Reading a minibinder's interface with a bacterial ArsR-type protein

The starting design is an 86-residue helical minibinder that lays its first two helices against its target, a bacterial HTH arsR-type domain-containing protein. Every structure and binding effect described here is computed, not measured.

Target sequence: MEESKQAELLKVLSVESRIKILDLLRHRGPLGVNEMAQALSITPSAVSQHLKILRLAGLVRSERKGYCLPYHIDHAALSQCKELLAEVCNCGCKGTCRAAKARTGGAGHDLATLTRRERELQRQLADVRAQITKMKGKA

Starting design: SNLDSPAEREGARNYLQQLISEARNLLEMGDENVSEEDARDYHRWLREAIQEPEMMALYPRLAREVRRLHREMRALIRRNFGPADD

Folding the sequences together gives this model.
Amino acid sequence: MEESKQAELLKVLSVESRIKILDLLRHRGPLGVNEMAQALSITPSAVSQHLKILRLAGLVRSERKGYCLPYHIDHAALSQCKELLAEVCNCGCKGTCRAAKARTGGAGHDLATLTRRERELQRQLADVRAQITKMKGKA
Amino acid sequence: SNLDSPAEREGARNYLQQLISEARNLLEMGDENVSEEDARDYHRWLREAIQEPEMMALYPRLAREVRRLHREMRALIRRNFGPADD
């Protein structure tokens, strides 16, 4: 990858609104322009301008879904951004402080809770299978 | 799909406006900046909109823009990438 293309990618990512768009698409996507505008409290026109720049950089793509043109992240391009940032931040850190590992914890991860969840999911699965069998037997 | 409800009509109008805006943006970027994939996607979506006569009749001014942008996107594809459907 040429260094000039890497610099252009970093310039694209240097704008807060574009980072917020990418983060929004990562967690909630795919989304349309109006949905992103509402979530970010900016105009649809401003979102469209940012999406044009992100598309030129290869970071997002649109698709048609009925009467909607939602956008999604190009995960290959996002992985490339991750590698670029890791290369720039190659100062001996094992990971970035801001991307620090999420510590597993809280009540949802103890064995008793997971066992109870497993049993609940098994019951739900059995119920769905029973409903399927009943529908097949209606004839 | 039925376009009888106000919500369905508003959805179709918003879709056409977004499609028009984005296709116009692509054409304004210059041929060298438009990917083949984007050009063919928007050409196809513009063509599909033209093939929905209920939606096109409901919004005749937007329909006129859709038809114009369809022709321009087709020309962009033919001069830069190869054959494109009518």

At one end of the site, the binder's Tyr15, Leu19 and Trp45 gather around a target loop carrying Arg64, Tyr67 and Leu69. At the other, the binder's Asn25, Met29 and Asn33 rest on a target helix, at Lys52 and Leu56. Acidic binder residues pair with the target's Arg55, Arg61 and Arg64. Each round makes substitutions in the running best, initially the starting design, and is judged against it.

Round 1. What does tyrosine 15 to phenylalanine do to the interaction with the target?

Result: It is predicted to tighten the interaction, and this variant becomes the running best. Removing the hydroxyl from this first-helix residue costs a hydrogen bond to the target's Arg64 and a contact with Cys68, but the ring still lies against Arg64, Tyr67 and Leu69. The binder's Trp45 also picks up the target's Ser62. A hydroxyl must shed water to enter an interface, and this one may not have repaid that cost.

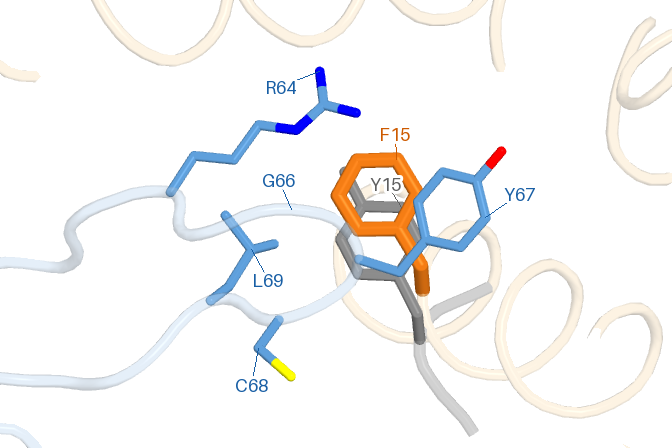
Tyrosine 15 to phenylalanine beside the target's Arg64, Tyr67 and Leu69, with the old side chain gray, the new one orange and target residues blue. Throughout, dashed lines are the polar contacts of just the one model drawn; the text counts only contacts that most of the models share.

Round 2. Glutamine 18 to lysine: keep or toss, binding-wise?

Result: Toss; predicted binding is far worse. In the first helix, Gln18 touches the target's Leu69 and hydrogen-bonds to its backbone. With lysine, the binder has no reliable placement. A positive charge plausibly fits poorly beside a leucine, on a surface already rich in arginine and lysine.

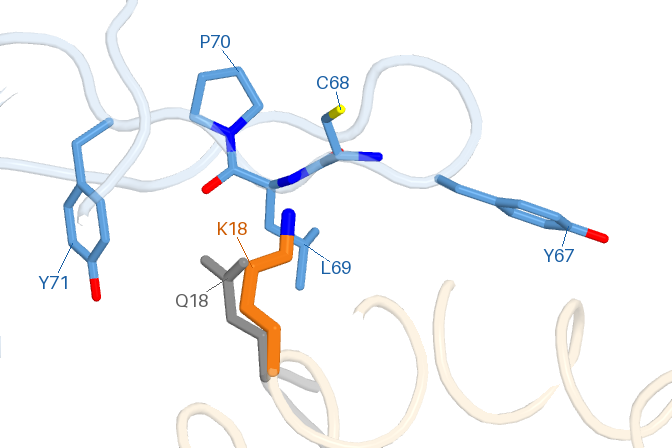
Glutamine 18 to lysine, overlaid on the earlier pose, near the target's Leu69, Pro70 and Tyr71.

Round 3. Would you expect phenylalanine 15 to tryptophan, with glutamine 18 to valine, to help this binder engage the target?

Result: No, the pair should hinder engagement severely. Trp15 keeps the old ring's contacts and adds the target's Cys68, and the binder's Glu22 gains a hydrogen bond to the target's Ser48. Val18 still touches the target's Leu69 but cannot hydrogen-bond to its backbone. The larger ring or the loss of glutamine could be responsible; added contacts evidently guarantee nothing.

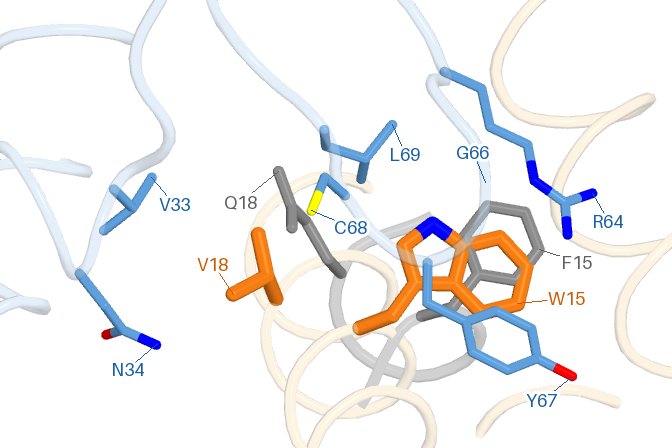
Phenylalanine 15 to tryptophan and glutamine 18 to valine, with the target's Val33, Arg64, Tyr67, Cys68 and Leu69.

Round 4. Does the variant with glycine 11 to alanine and glutamate 22 to aspartate retain, exceed or fall short of the binding of the running best?

Result: It exceeds it in the prediction, and both first-helix substitutions are carried forward. Ala11 settles against the target's Tyr67, which glycine only grazed. The shorter Asp22 keeps a hydrogen bond to the target's Tyr71, while giving up packing there and a hydrogen bond to Ser62.

Elsewhere, the binder's Gln18 trades its backbone hydrogen bond for contact with the target's Val33. The binder's Tyr42 and Trp45 stop packing against the target's Arg55 and Ser62, respectively. Alanine may steady the helix and fill a small gap, but neither substitution can be credited alone.

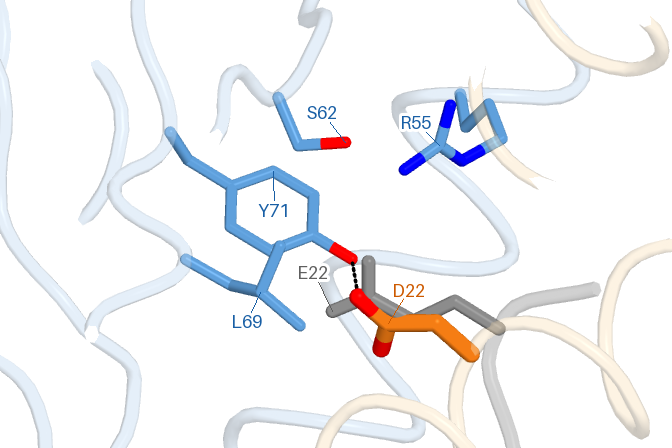
Glutamate 22 to aspartate among the target's Arg55, Ser62, Leu69 and Tyr71.

Round 5. Is glutamate 37 to arginine something you would regret ordering, binding-wise?

Result: Not really; predicted binding is about the same, and the running best stays. This second-helix residue still touches the target's Arg61, but a salt bridge becomes a meeting of like charges. The binder's Asp38 and Asp41 lose their bridges to Arg61 too. The contacts would suggest a penalty, so they do not explain this tolerance.

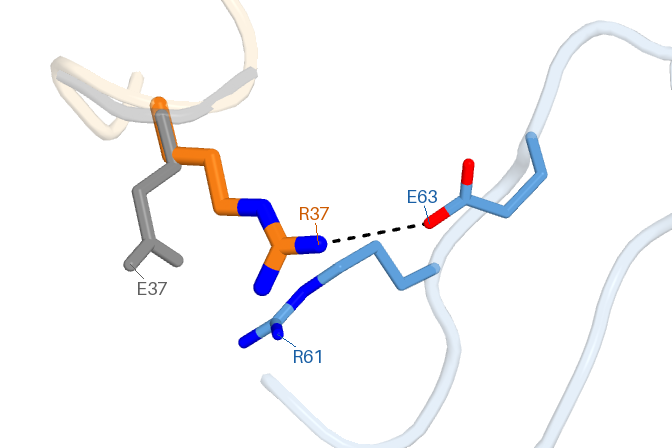
Glutamate 37 to arginine beside the target's Arg61 and Glu63.

Round 6. What do phenylalanine 15 to glutamine and leucine 19 to histidine together do to the interaction?

Result: They are predicted to loosen it drastically. Phe15 and Leu19, a helical turn apart, both cover the target's Leu69, and Phe15 also meets Arg64 and Tyr67. The variant finds no dependable pose. Making both residues polar probably dismantles a hydrophobic patch, though their shares cannot be separated.

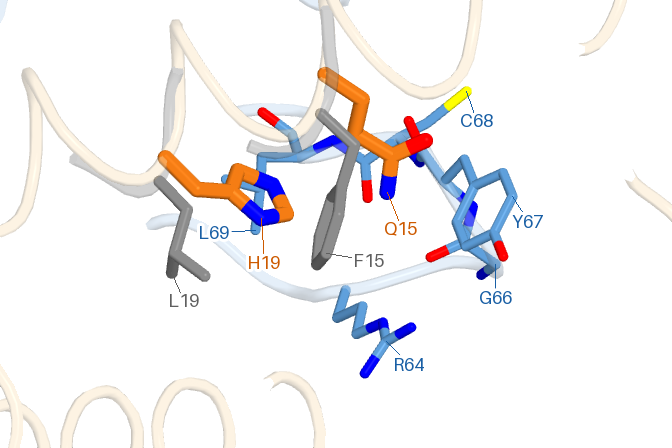
Phenylalanine 15 to glutamine and leucine 19 to histidine, overlaid on the earlier pose, with the target's Arg64, Tyr67 and Leu69.

Round 7. Keep or toss glutamate 52 to glutamine?

Result: Toss; modelled binding worsens sharply. From a binder loop, Glu52 forms a salt bridge with the target's Arg64 and a hydrogen bond with Tyr67. Glutamine hardly reaches either. Since the two side chains are nearly the same size, the negative charge is probably what matters.

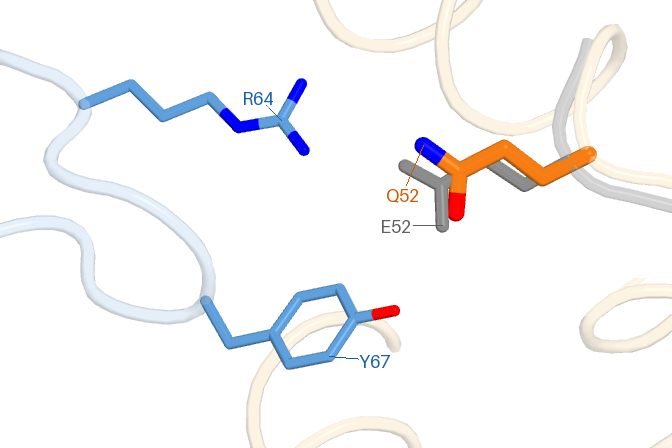
Glutamate 52 to glutamine beside the target's Arg64 and Tyr67.

Round 8. Would you expect the binder's arginine 61 to aspartate to help engagement?

Result: No, predicted engagement seems unaffected, and the substitution is not kept. Neither side chain at this fourth-helix position makes lasting contact with the target, which likely explains why reversing the charge matters so little.

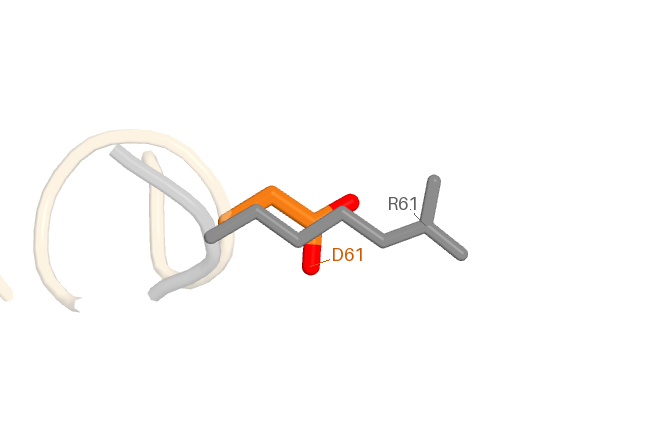
Arginine 61 to aspartate in the binder, with no target residue close enough to draw.

Round 9. Does combining glutamate 8 to glycine with glutamate 37 to arginine retain, exceed or fall short of the binding of the running best?

Result: The variant is predicted to retain it, and is set aside. Position 8, in the first helix, only brushes the target's Tyr67 before and after. Arg37 again replaces a salt bridge with like charges at the target's Arg61, suggesting that this bridge is dispensable.

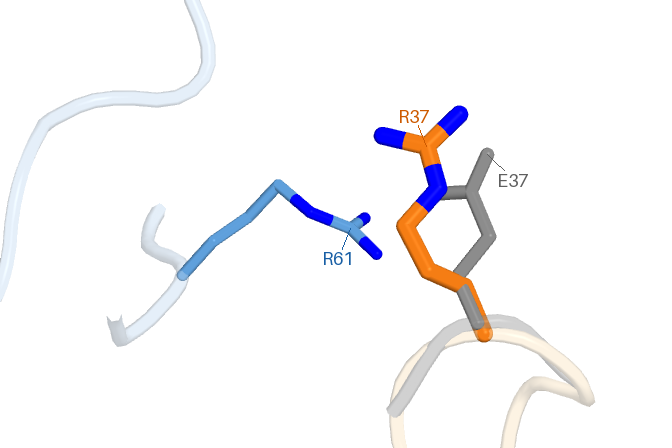
Glutamate 37 to arginine next to the target's Arg61.

Round 10. Would you regret ordering leucine 19 to tyrosine?

Result: Probably; predicted binding gets much worse. Leu19 sits against the target's Leu69, and with tyrosine no convincing complex emerges. As with histidine in round 6, a ring bearing a polar group may be a poor match for a spot suited to a compact aliphatic side chain.

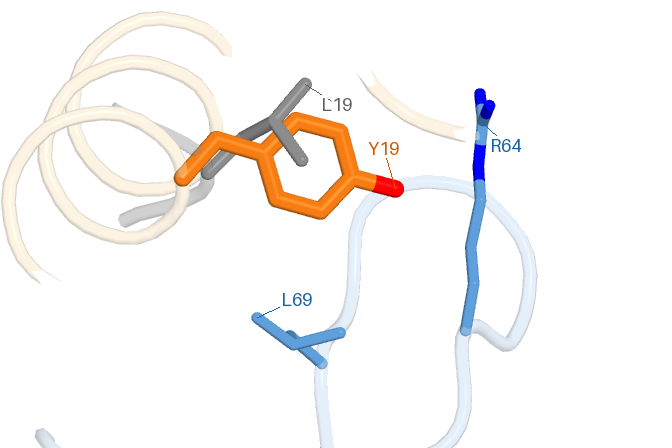
Leucine 19 to tyrosine near the target's Arg64 and Leu69.

Round 11. What happens to the interaction with alanine 12 to tyrosine and glutamate 28 to phenylalanine?

Result: It loosens greatly in the model. Both sit in the first helix. Tyr12 still touches the target's Tyr67, but the binder's Ala11 no longer does. Phe28 forfeits glutamate's salt bridge to the target's Lys52 and makes no steady contact instead, and the binder's Glu52 loses its bridge to the target's Arg64.

The binder's Phe15 regains the target's Cys68, and Gln18 its backbone hydrogen bond, without rescuing the design. Bulk at position 12 may disturb the target loop, though the lost charge at 28 could also be responsible.

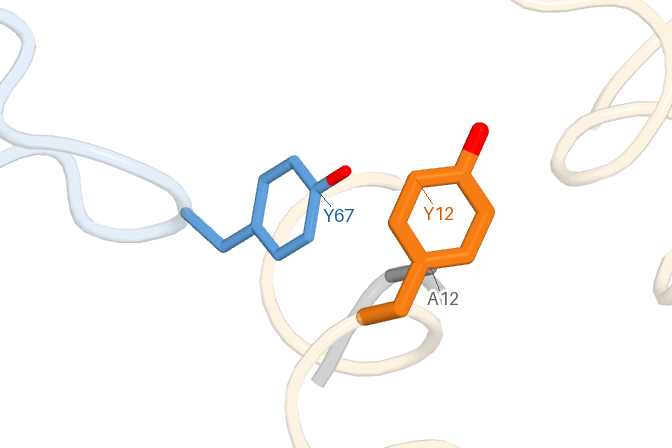
Alanine 12 to tyrosine against the target's Tyr67.

Round 12. Alanine 12 to aspartate with leucine 26 to serine: keep or toss?

Result: Toss; binding is predicted to be far weaker, and the binder's position becomes uncertain. Ala12 lay against the target's Tyr67, and Leu26, farther along the same helix, against the target's Arg55. A charge pressed onto an aromatic ring or the loss of leucine's nonpolar surface could each do the damage.

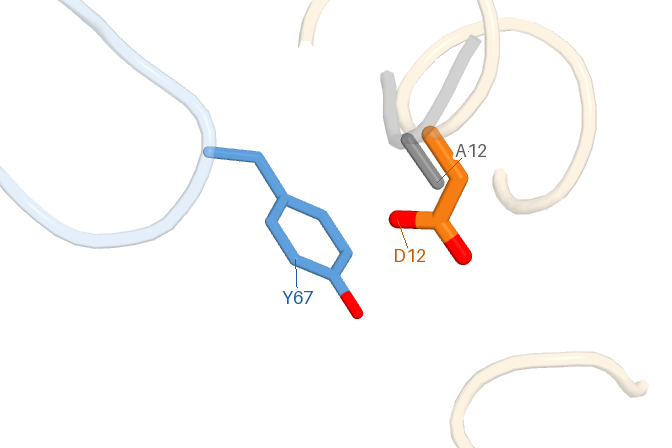
Alanine 12 to aspartate, overlaid on the earlier pose, beside the target's Tyr67.

Round 13. Should glutamate 8 to glycine, on its own, help the binder engage?

Result: No, computed engagement is essentially unchanged, so the running best stands. Both residues merely skim the target's Tyr67, apparently leaving little to gain or lose.

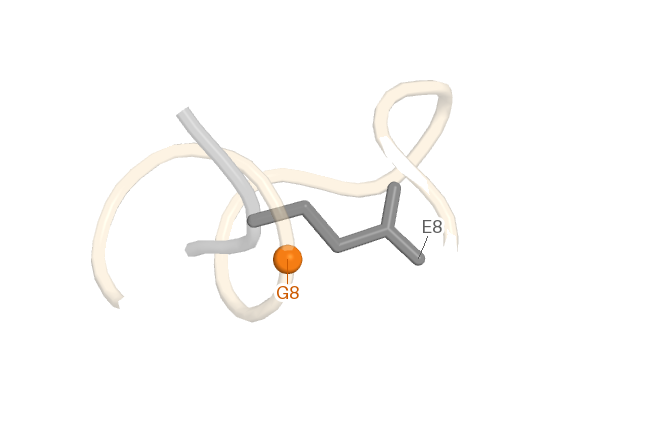
Glutamate 8 to glycine, with no target residue near enough to show.

Round 14. Does tryptophan 45 to glycine retain, exceed or fall short of the binding of the running best?

Result: It falls far short in the prediction. Trp45 extends from the second helix across the target's Glu63, Arg64 and Leu69. Glycine offers no side chain, and the variant has no trustworthy pose. The substitution likely removes a broad packing surface and may weaken the helix too.

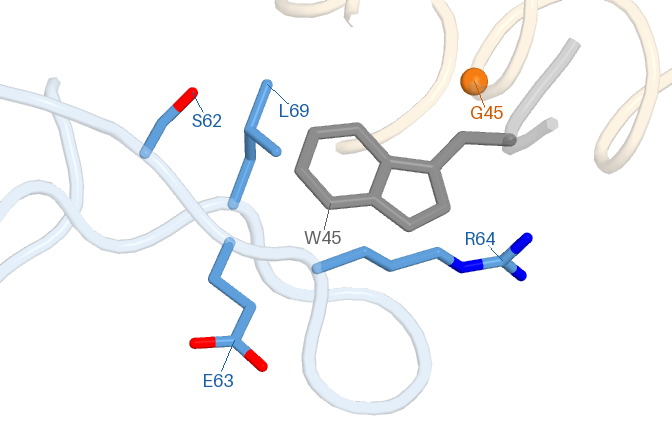
Tryptophan 45 to glycine beside the target's Ser62, Glu63, Arg64 and Leu69.

Round 15. Is asparagine 25 to isoleucine an order you would regret?

Result: Probably; modelled binding drops steeply. Either residue at this first-helix position touches the target's Lys52, and the only contact lost is the binder's Asp38 packing against the target's Arg55. That hardly explains so large a fall, though a branched, greasy side chain may suit the charged surroundings poorly.

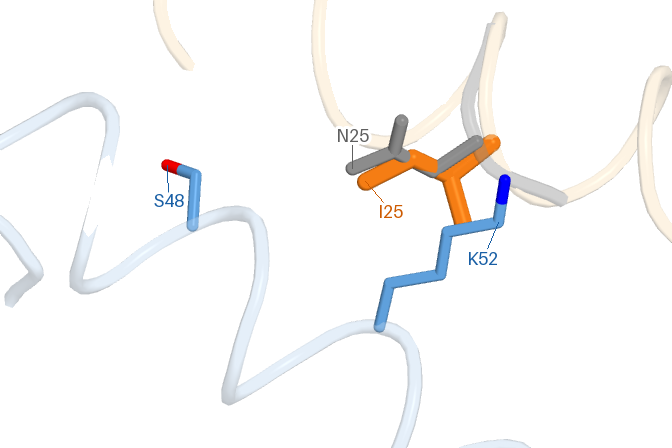
Asparagine 25 to isoleucine near the target's Ser48 and Lys52.

Round 16. What do glutamate 8 to glycine and serine 21 to threonine do to the interaction?

Result: Nothing notable; the predicted interaction holds, and neither is kept. Position 8 stays at the fringe of the target's Tyr67. Position 21, also in the first helix, scarcely meets the target's Ser48 with or without threonine's extra methyl group.

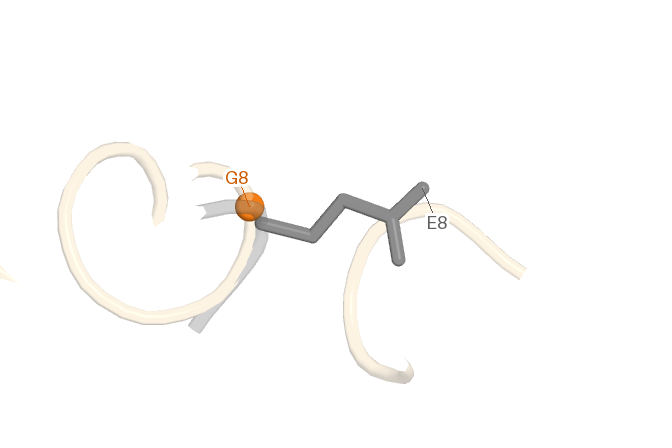
Glutamate 8 to glycine, shown with no target residue in range.

Round 17. Keep or toss alanine 23 to serine?

Result: Either, since predicted binding is unaffected; the running best keeps alanine. This first-helix position has no stable target contact with either residue, so the added hydroxyl presumably goes unnoticed.

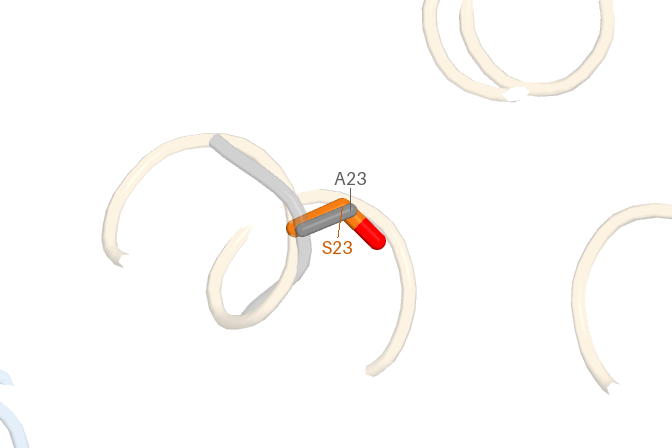
Alanine 23 to serine, with no target residue close enough to appear.

Round 18. Would you expect tyrosine 59 to phenylalanine to help engagement?

Result: No, modelled engagement seems unaffected, and tyrosine stays. The chemistry matches round 1, but this ring sits in a binder loop with no persistent target contact. The value of removing a hydroxyl appears to depend on its surroundings.

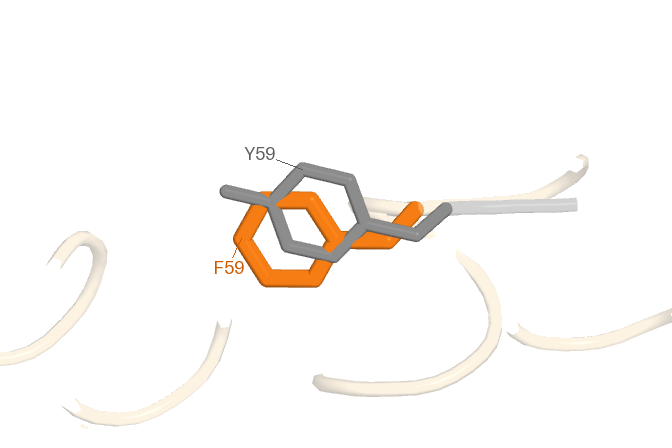
Tyrosine 59 to phenylalanine, with no target residue nearby to draw.

Round 19. Does glutamate 8 to glycine plus glutamate 10 to alanine retain, exceed or fall short of the binding of the running best?

Result: The pair is predicted to retain it and is not adopted. Position 8 still only grazes the target's Tyr67, and position 10 holds no target contact before or after. These first-helix charges seem to contribute little.

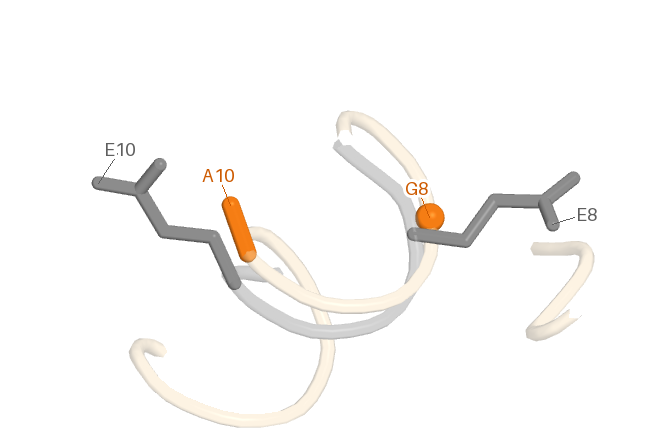
Glutamate 8 to glycine and glutamate 10 to alanine, with no target residue close enough to include.

The best design overall comes from round 4 and carries glycine 11 to alanine, tyrosine 15 to phenylalanine and glutamate 22 to aspartate. It is predicted to bind far better than the start, with a confidently modelled interface.

Final design: SNLDSPAEREAARNFLQQLISDARNLLEMGDENVSEEDARDYHRWLREAIQEPEMMALYPRLAREVRRLHREMRALIRRNFGPADD

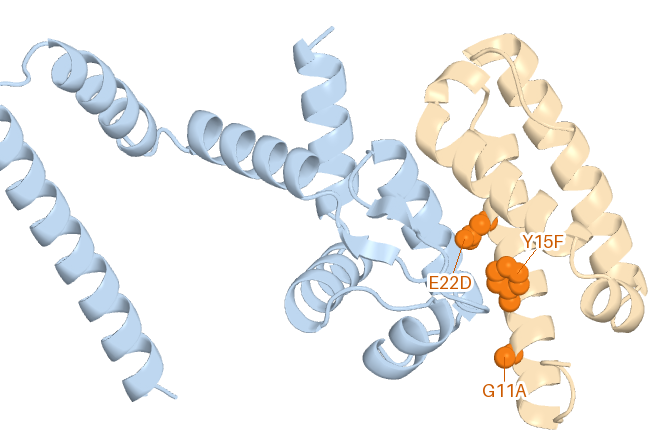
The whole final complex, with the target pale blue, the binder pale orange and side chains that differ from the start as orange spheres.

What does this target want from a binder? The predictions favor close nonpolar packing around its Arg64, Tyr67 and Leu69, supplied by the binder's Phe15, Leu19 and Trp45. They favor a negative charge at binder position 52, facing the target's Arg64, and neutral polar residues at binder positions 18 and 25. On the evidence of paired substitutions only, they also favor alanines at 11 and 12 against the target's Tyr67, Asp22 toward its Tyr71, Leu26 on its Arg55 and Glu28 by its Lys52.

The predictions argue against lysine at binder position 18, polar rings at 19, isoleucine at 25, stripping the side chain from 45 and neutralizing 52. Binder positions 8, 10, 21, 23, 37, 59 and 61 tolerate the substitutions tried. Salt bridges are therefore not all equal: the predictions favor protecting the one from the binder's Glu52, while the one from its Glu37 appears optional.